Substitutions in a nanobody directed at a DUF2853 family protein

The target was a DUF2853 family protein from Flavobacteriaceae.

Target sequence: MSKLDEKVGQYIEDVTKIVDKPDIDLLRKIAESMGPSIYNSDANTVASSDEEELKRVRKNFLVGKLGMEDSDKLNIAINAVIEKYGKSNRNKHRVVVYYLLTKYFNKEQVFK

Starting nanobody, numbered sequentially along the chain: EVQLVESGGGLVQAGGSLRLSCVASGITGDLYFMAWYRQPPGNERDWVATIIGDRTFYADSVKGRFTVSRDNAKNTLYLQMNSLEPEDTATYYCWDLTRRIWGQGTLVTVSS

Predicted structure:
Amino acid sequence: MSKLDEKVGQYIEDVTKIVDKPDIDLLRKIAESMGPSIYNSDANTVASSDEEELKRVRKNFLVGKLGMEDSDKLNIAINAVIEKYGKSNRNKHRVVVYYLLTKYFNKEQVFK
Amino acid sequence: EVQLVESGGGLVQAGGSLRLSCVASGITGDLYFMAWYRQPPGNERDWVATIIGDRTFYADSVKGRFTVSRDNAKNTLYLQMNSLEPEDTATYYCWDLTRRIWGQGTLVTVSS
């Protein structure tokens, strides 16, 4: 059993509660693209109450990885994804947040 | 050279059961990370179930009715489908997430 696939199982558990038609292949590809950070508890979750963390999601992922134009409008998508995942869920997996944002902006081809 | 072949589909009355098989040939190694998808007539393919090692995951629409399993000695993936409903009518495909290959599909028709 690979460490990657153990983590993907955790992500499947969350994603199936959030969306009707999860794209398991995309979820695994996003996890692969993040490399070793998914195994680091300091780096593998998103604290939605932490503004600096949300700024990093915007700059590093949306702008840096997905190629989005940097603007405050990106915060709308981040907040929508956080609400969809669940405000009270303290253990928001970064891979799942990135998956939901990728789907929000239809940027699946980045992970092709 | 690597192929997945589904079988076991057919016509069944609502409330009935079917067991689908997906036989893999030309592979080296196990069927470790596998999924079942289905495509209802005129619709896109929908995720049904995933097996990763010994862990299983299911779409909400099939939980409690469908069971995915694997026999590595026979290189075969199974989907046991119980309490079938007309909405389960679809072509069912197995998908190897590691090797990224689809099977040919097997048609399941559930009559009311």

All structures and changes in binding came from computation, and none was measured.

1. The substitution F33E, in CDR1 of the binder, was predicted to weaken binding relative to the starting design, which served as the baseline. It replaced a hydrophobic ring with a carboxylate, a group that is costly to remove from water. Neither design could be placed reliably on the target, so the loss could not be traced to particular contacts.

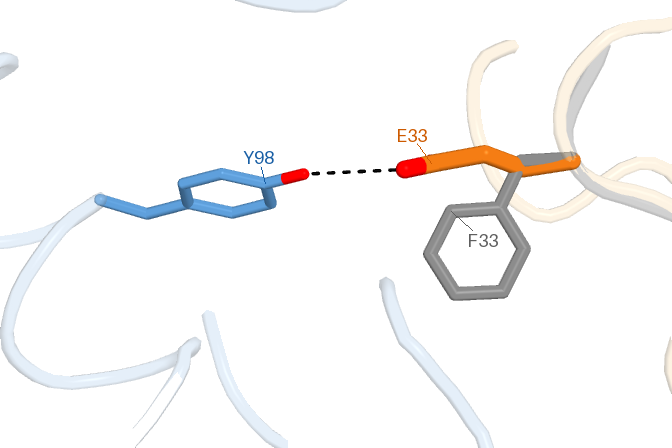
F33E is shown with target Tyr98, with the old side chain in gray, the new one in orange and the target residue in blue. In every panel, a dashed line is a polar contact in that particular model; a bond that most other predictions lack is treated as absent in the text.

2. With F33Y, predicted affinity fell, and the binder kept Phe33. Tyrosine preserved the aromatic ring and added only a hydroxyl. The binding geometry was uncertain before and after, but together with the glutamate result this suggested that the position disfavored polar groups.

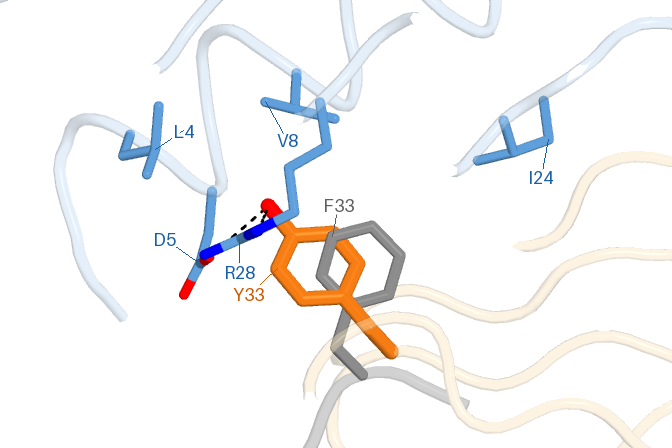
F33Y is shown with target Leu4, Asp5, Val8, Ile24 and Arg28.

3. In CDR2, F57Y made the modelled interaction weaker and was discarded. The added hydroxyl offered a hydrogen-bonding group at the tip of the ring, apparently without benefit. Neither complex was defined well enough to show what surrounded it.

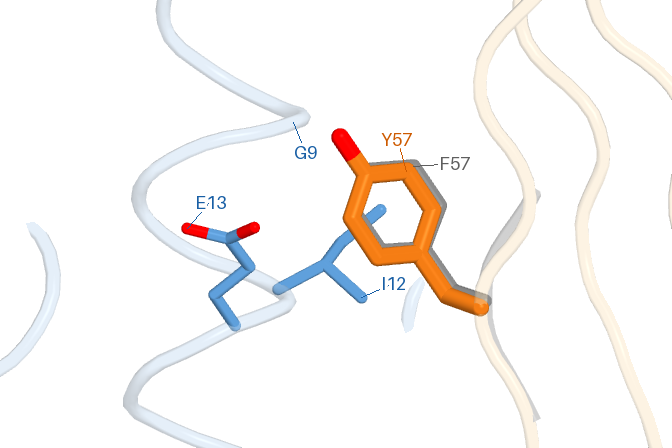
F57Y appears alongside target Gly9, Ile12 and Glu13.

4. R55L, also in CDR2, lowered predicted affinity, leaving the baseline unchanged. A long, positively charged side chain gave way to a shorter hydrocarbon. Loss of the charge was a possible cause, although there were no dependable contacts to compare.

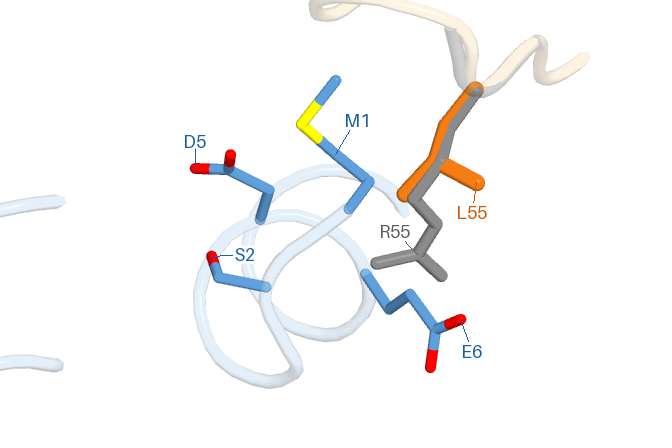
R55L is shown with target Met1, Ser2, Asp5 and Glu6, with the earlier binder superimposed on the variant's pose.

5. R55S was predicted to weaken binding, and the binder retained Arg55. The orientation on the target remained unresolved. Since neither a small polar residue nor a hydrophobic one matched arginine, its charge or reach probably mattered.

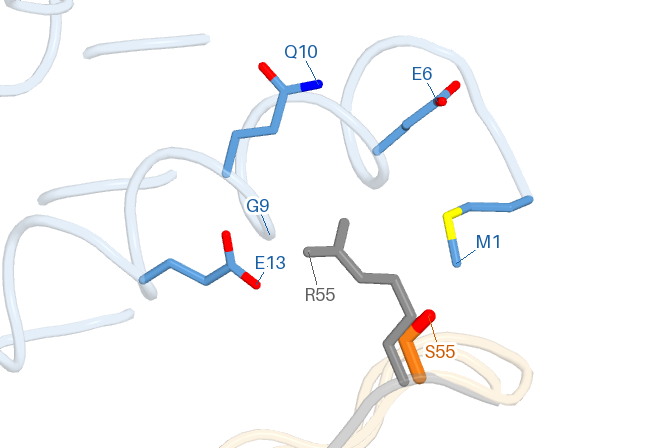
R55S is drawn with target Met1, Glu6, Gly9, Gln10 and Glu13.

6. F33L left predicted affinity about the same and was not adopted. No trustworthy contacts were available for either residue. Leucine is hydrophobic but has no ring, so its tolerance suggested that, in this background, a suitably shaped nonpolar side chain mattered more than aromaticity.

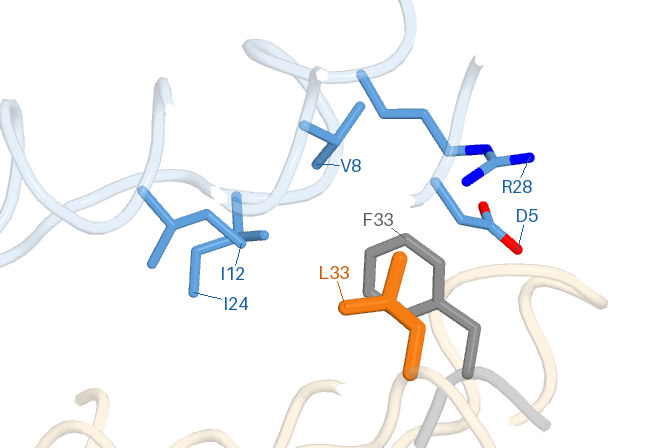
F33L is shown with target Asp5, Val8, Ile12, Ile24 and Arg28.

7. The modelled interaction became weaker with I52H in CDR2, and the baseline stood. A branched aliphatic side chain was exchanged for a flat, polar imidazole. Either shape or polarity could have been responsible, and the uncertain structures did not distinguish them.

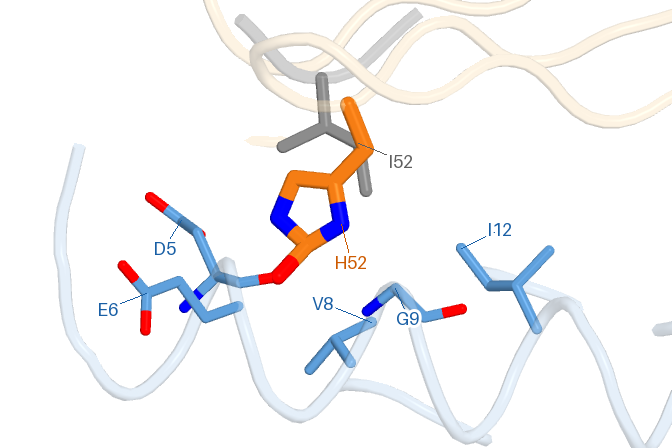
I52H appears with target Asp5, Glu6, Val8, Gly9 and Ile12.

8. In CDR3, L97I made no appreciable difference to predicted binding, so the binder kept Leu97. These isomers have similar hydrophobicity and differ in where they branch. Moving the branch seemed to matter little here, and neither version settled into a well-defined complex.

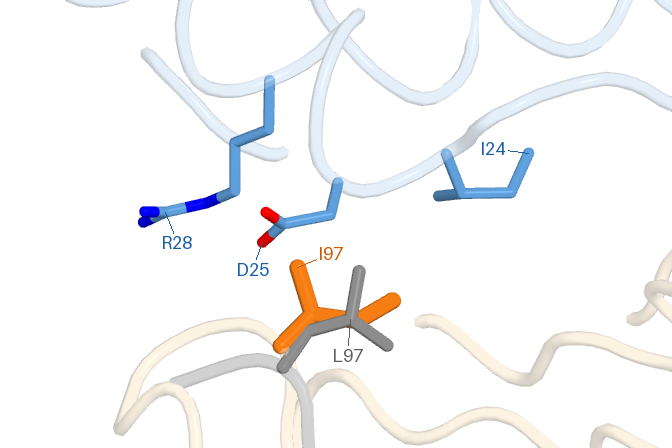
L97I is shown with target Ile24, Asp25 and Arg28.

9. Predicted affinity fell with T50H in CDR2, which was set aside. Histidine is considerably larger than threonine and may have crowded either the target or neighboring binder residues. Without a reliable placement, that explanation remained tentative.

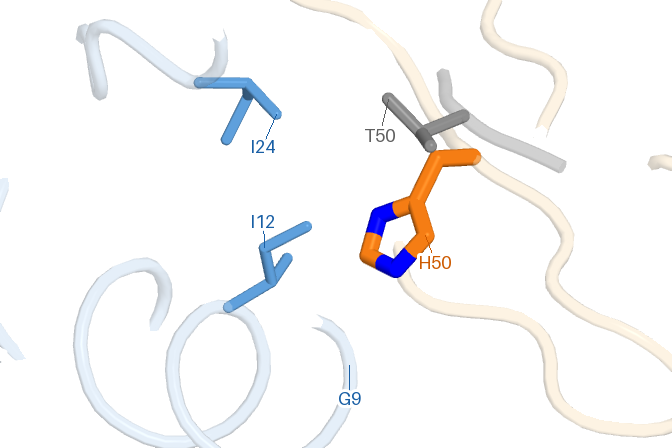
T50H is drawn with target Gly9, Ile12 and Ile24.

10. R100I, in CDR3, was predicted to weaken binding and was not carried forward. It removed a positive charge and the hydrogen-bond donors of arginine, leaving a compact nonpolar group. The models were too uncertain to identify a lost partner on the target.

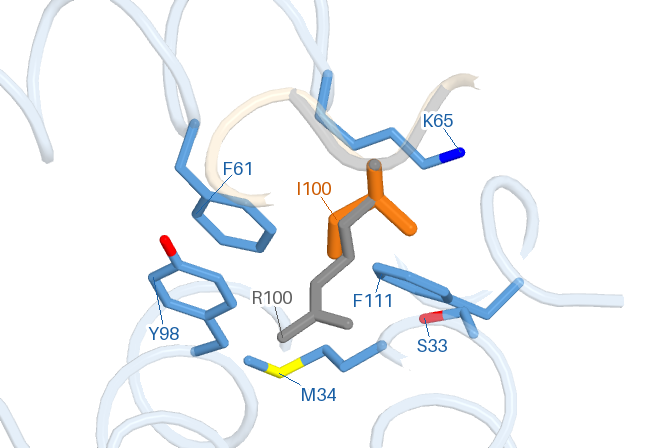
R100I is shown with target Ser33, Met34, Phe61, Lys65, Tyr98 and Phe111, with the earlier binder superimposed on the variant's pose.

11. R100F gave a weaker modelled interaction, and Arg100 stayed in the baseline. Contacts again could not be assigned. A large aromatic group, like isoleucine before it, failed to replace arginine, suggesting that hydrophobic bulk did not compensate for the charge.

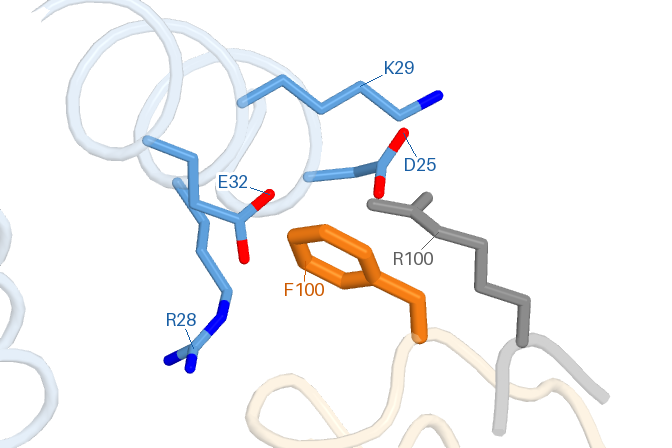
R100F appears with target Asp25, Arg28, Lys29 and Glu32.

12. With I52K, predicted affinity declined, and the starting design remained the baseline. Lysine introduced a flexible, charged chain, and the complex was still poorly defined. Taken with histidine, it pointed to a preference for nonpolar character at binder position 52, whether for meeting the target or for supporting CDR2.

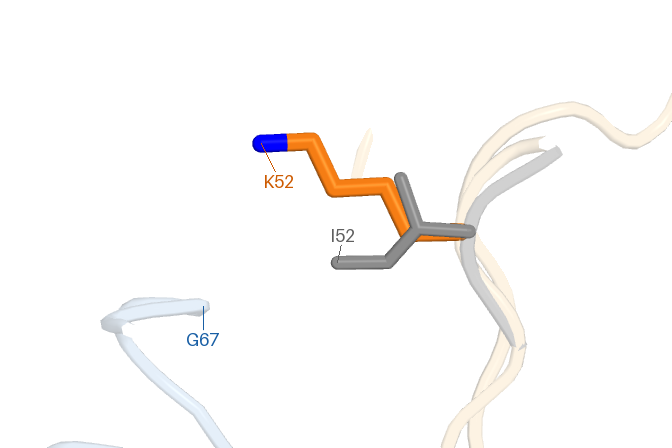
I52K is shown with target Gly67, with the earlier binder superimposed on the variant's pose.

13. F57W was predicted to strengthen binding greatly, and this variant became the baseline. Whereas the Phe57 design had no dependable orientation, the binder now took up a defined position on a largely helical surface. Its Trp57 lay against target Gly9 and Ile12 and formed a hydrogen bond to target Glu13. Glycine leaves an open patch on a helix that a broad indole can cover, and the indole NH can donate to a carboxylate. This combination plausibly explained the gain: phenylalanine lacks a donor, while tyrosine presents one in a different place on a smaller ring.

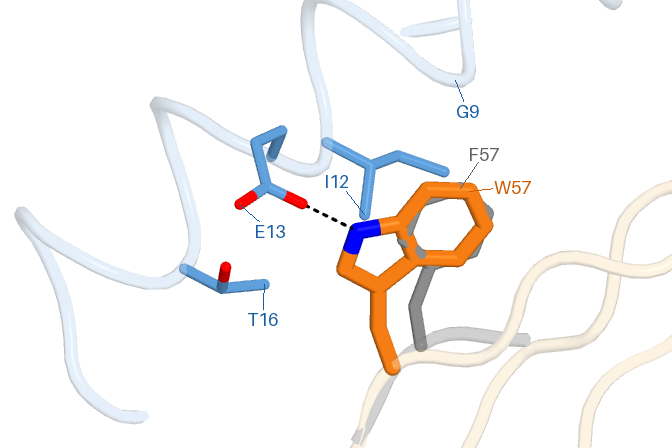
F57W is shown with target Gly9, Ile12, Glu13 and Thr16.

14. On the baseline carrying Trp57, F33I caused a large fall in predicted affinity and was rejected. Binder Phe33 had rested on the hydrophobic target residues Val8, Ile12 and Ile24, also touching Asp5 and Arg28. With isoleucine, the complex could no longer be modelled with confidence. The nonpolar center of this patch offered a reason for the earlier losses with glutamate and tyrosine, but hydrophobicity alone was evidently insufficient. Isoleucine branches next to the backbone and may have filled the site less well than phenylalanine or leucine, although leucine had been tested only on the earlier baseline.

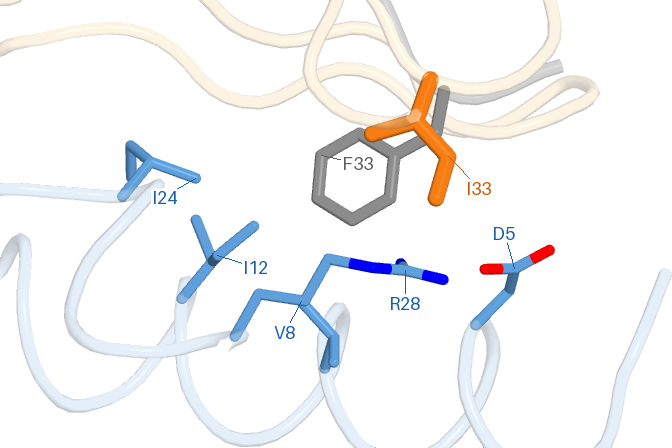
F33I is drawn with target Asp5, Val8, Ile12, Ile24 and Arg28.

15. W57R made the modelled interaction much weaker, so the binder retained Trp57. Tryptophan had covered target Gly9 and Ile12 while hydrogen bonding to Glu13, whereas the arginine variant had no reliable binding geometry. Arginine could in principle have paired with that glutamate. The result therefore suggested that the broad, rigid surface of the indole was needed, and that a polar partner for target Glu13 was not enough.

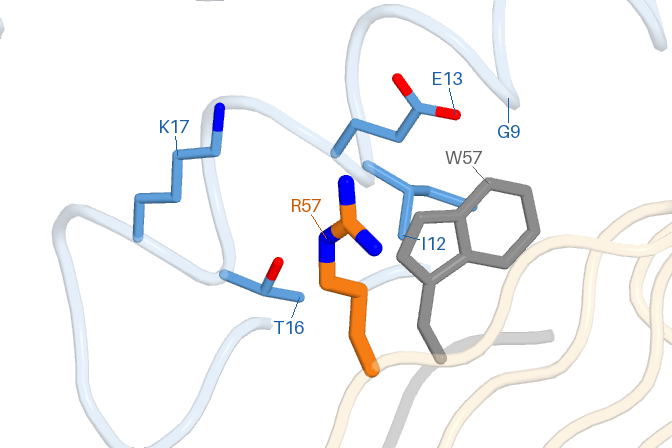
W57R appears with target Gly9, Ile12, Glu13, Thr16 and Lys17.

16. Predicted affinity dropped sharply with Y32R in CDR1, and the baseline was kept. Binder Tyr32 had lain against target Met1 and Asp5, near the amino terminus, and after its replacement the binder's placement became uncertain. As at position 57, a nearby acidic residue did not make arginine a good substitute for an aromatic ring, probably because the flexible chain could not reproduce the ring's packing.

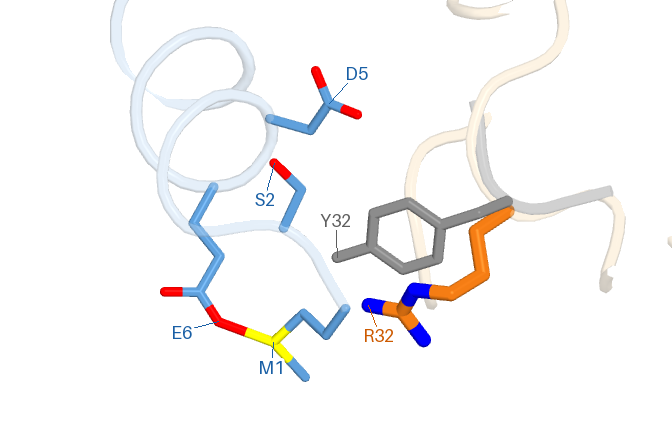
Y32R is shown with target Met1, Ser2, Asp5 and Glu6, with the variant superimposed on the earlier design's pose.

17. L97F, in CDR3, was predicted to strengthen binding and joined F57W in the baseline. Binder Leu97 had contacted target Ile24 and Asp25. Phe97 preserved both contacts and added a hydrogen bond from its own backbone to target Arg28. Because the phenyl ring was not itself part of that bond, it may have helped by seating the loop more favorably, as well as by covering more surface. The neutral result with isoleucine, which added no volume, was consistent with a benefit from greater size or a flat ring.

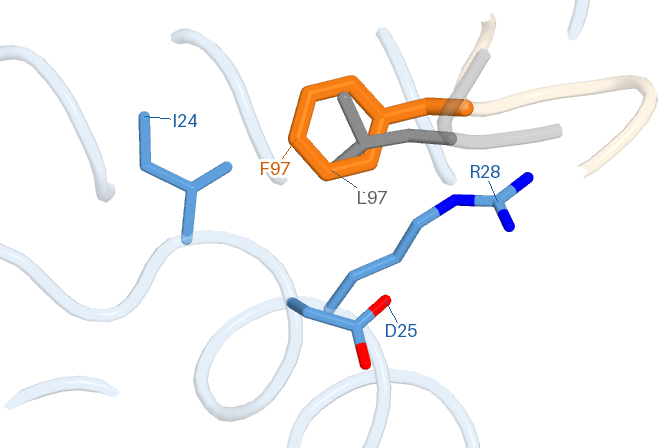
L97F is drawn with target Ile24, Asp25 and Arg28.

18. With G53V in CDR2, predicted affinity rose, and the substitution was retained. Binder Gly53 had made no persistent contact with the target, whereas Val53 packed against target Met1, whose nonpolar side chain suits a small aliphatic partner. Binder Tyr32 also gained a hydrogen bond to target Asp5. The improvement may thus have combined direct packing with an adjustment of the neighboring CDR1, and the two contributions could not be separated.

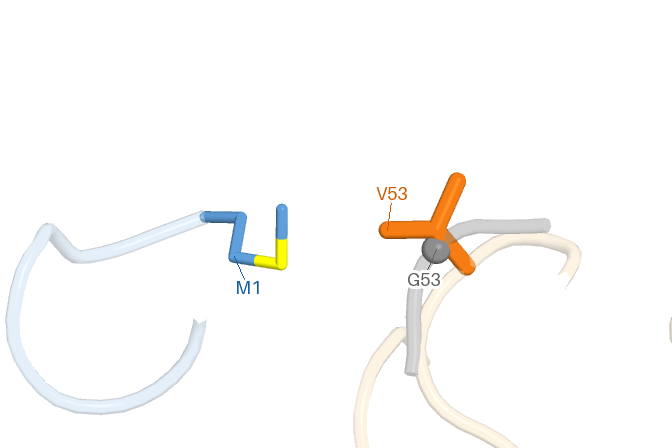
G53V is shown with target Met1.

The best design overall combined G53V, F57W and L97F. It was predicted to bind far more strongly than the starting nanobody, and its interface was modelled with confidence.

Final sequence: EVQLVESGGGLVQAGGSLRLSCVASGITGDLYFMAWYRQPPGNERDWVATIIVDRTWYADSVKGRFTVSRDNAKNTLYLQMNSLEPEDTATYYCWDFTRRIWGQGTLVTVSS

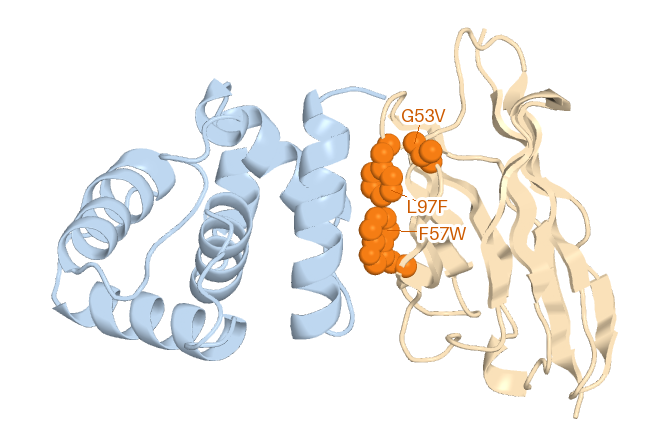
The whole final complex is shown with the target in pale blue, the binder in pale orange and the side chains that differ from the start as orange spheres.

Taken together, the predictions favored aromatic packing on the target's helices, supported by polar contacts to its acidic residues. The largest gain came from tryptophan at binder position 57, which in the final model covered target Gly9, Ile12, Glu13 and Thr16 and hydrogen bonded to Glu13. Phenylalanine suited position 33, over target Asp5, Val8, Ile12 and Ile24, and position 97, against target Ile24 and Asp25. At the target's amino terminus, the models favored valine at position 53 and tyrosine at position 32. Both touched target Met1, and the tyrosine hydrogen bonded to target Asp5 and the backbone of Ser2. Binder Thr50 and the untested framework residue Trp47 added packing around target Ile24, with Trp47 also reaching Pro22.

The predictions also favored keeping arginine at binder positions 55 and 100. These formed salt bridges with target Glu13 and Asp25, respectively, in the final model, which in hindsight offered a reason for the losses on replacing them. Isoleucine was preferred at position 52, although no final contact explained this. Two possible repulsions remained, binder Asp60 near target Asp20 and binder Arg100 near target Lys29, and no trial showed a benefit from relieving either. The changes to avoid, according to the predictions, were arginine in place of the rings at positions 32 and 57, tyrosine at 57, polar residues or isoleucine at 33, histidine at 50, polar or charged residues at 52, and uncharged replacements for the arginines at 55 and 100.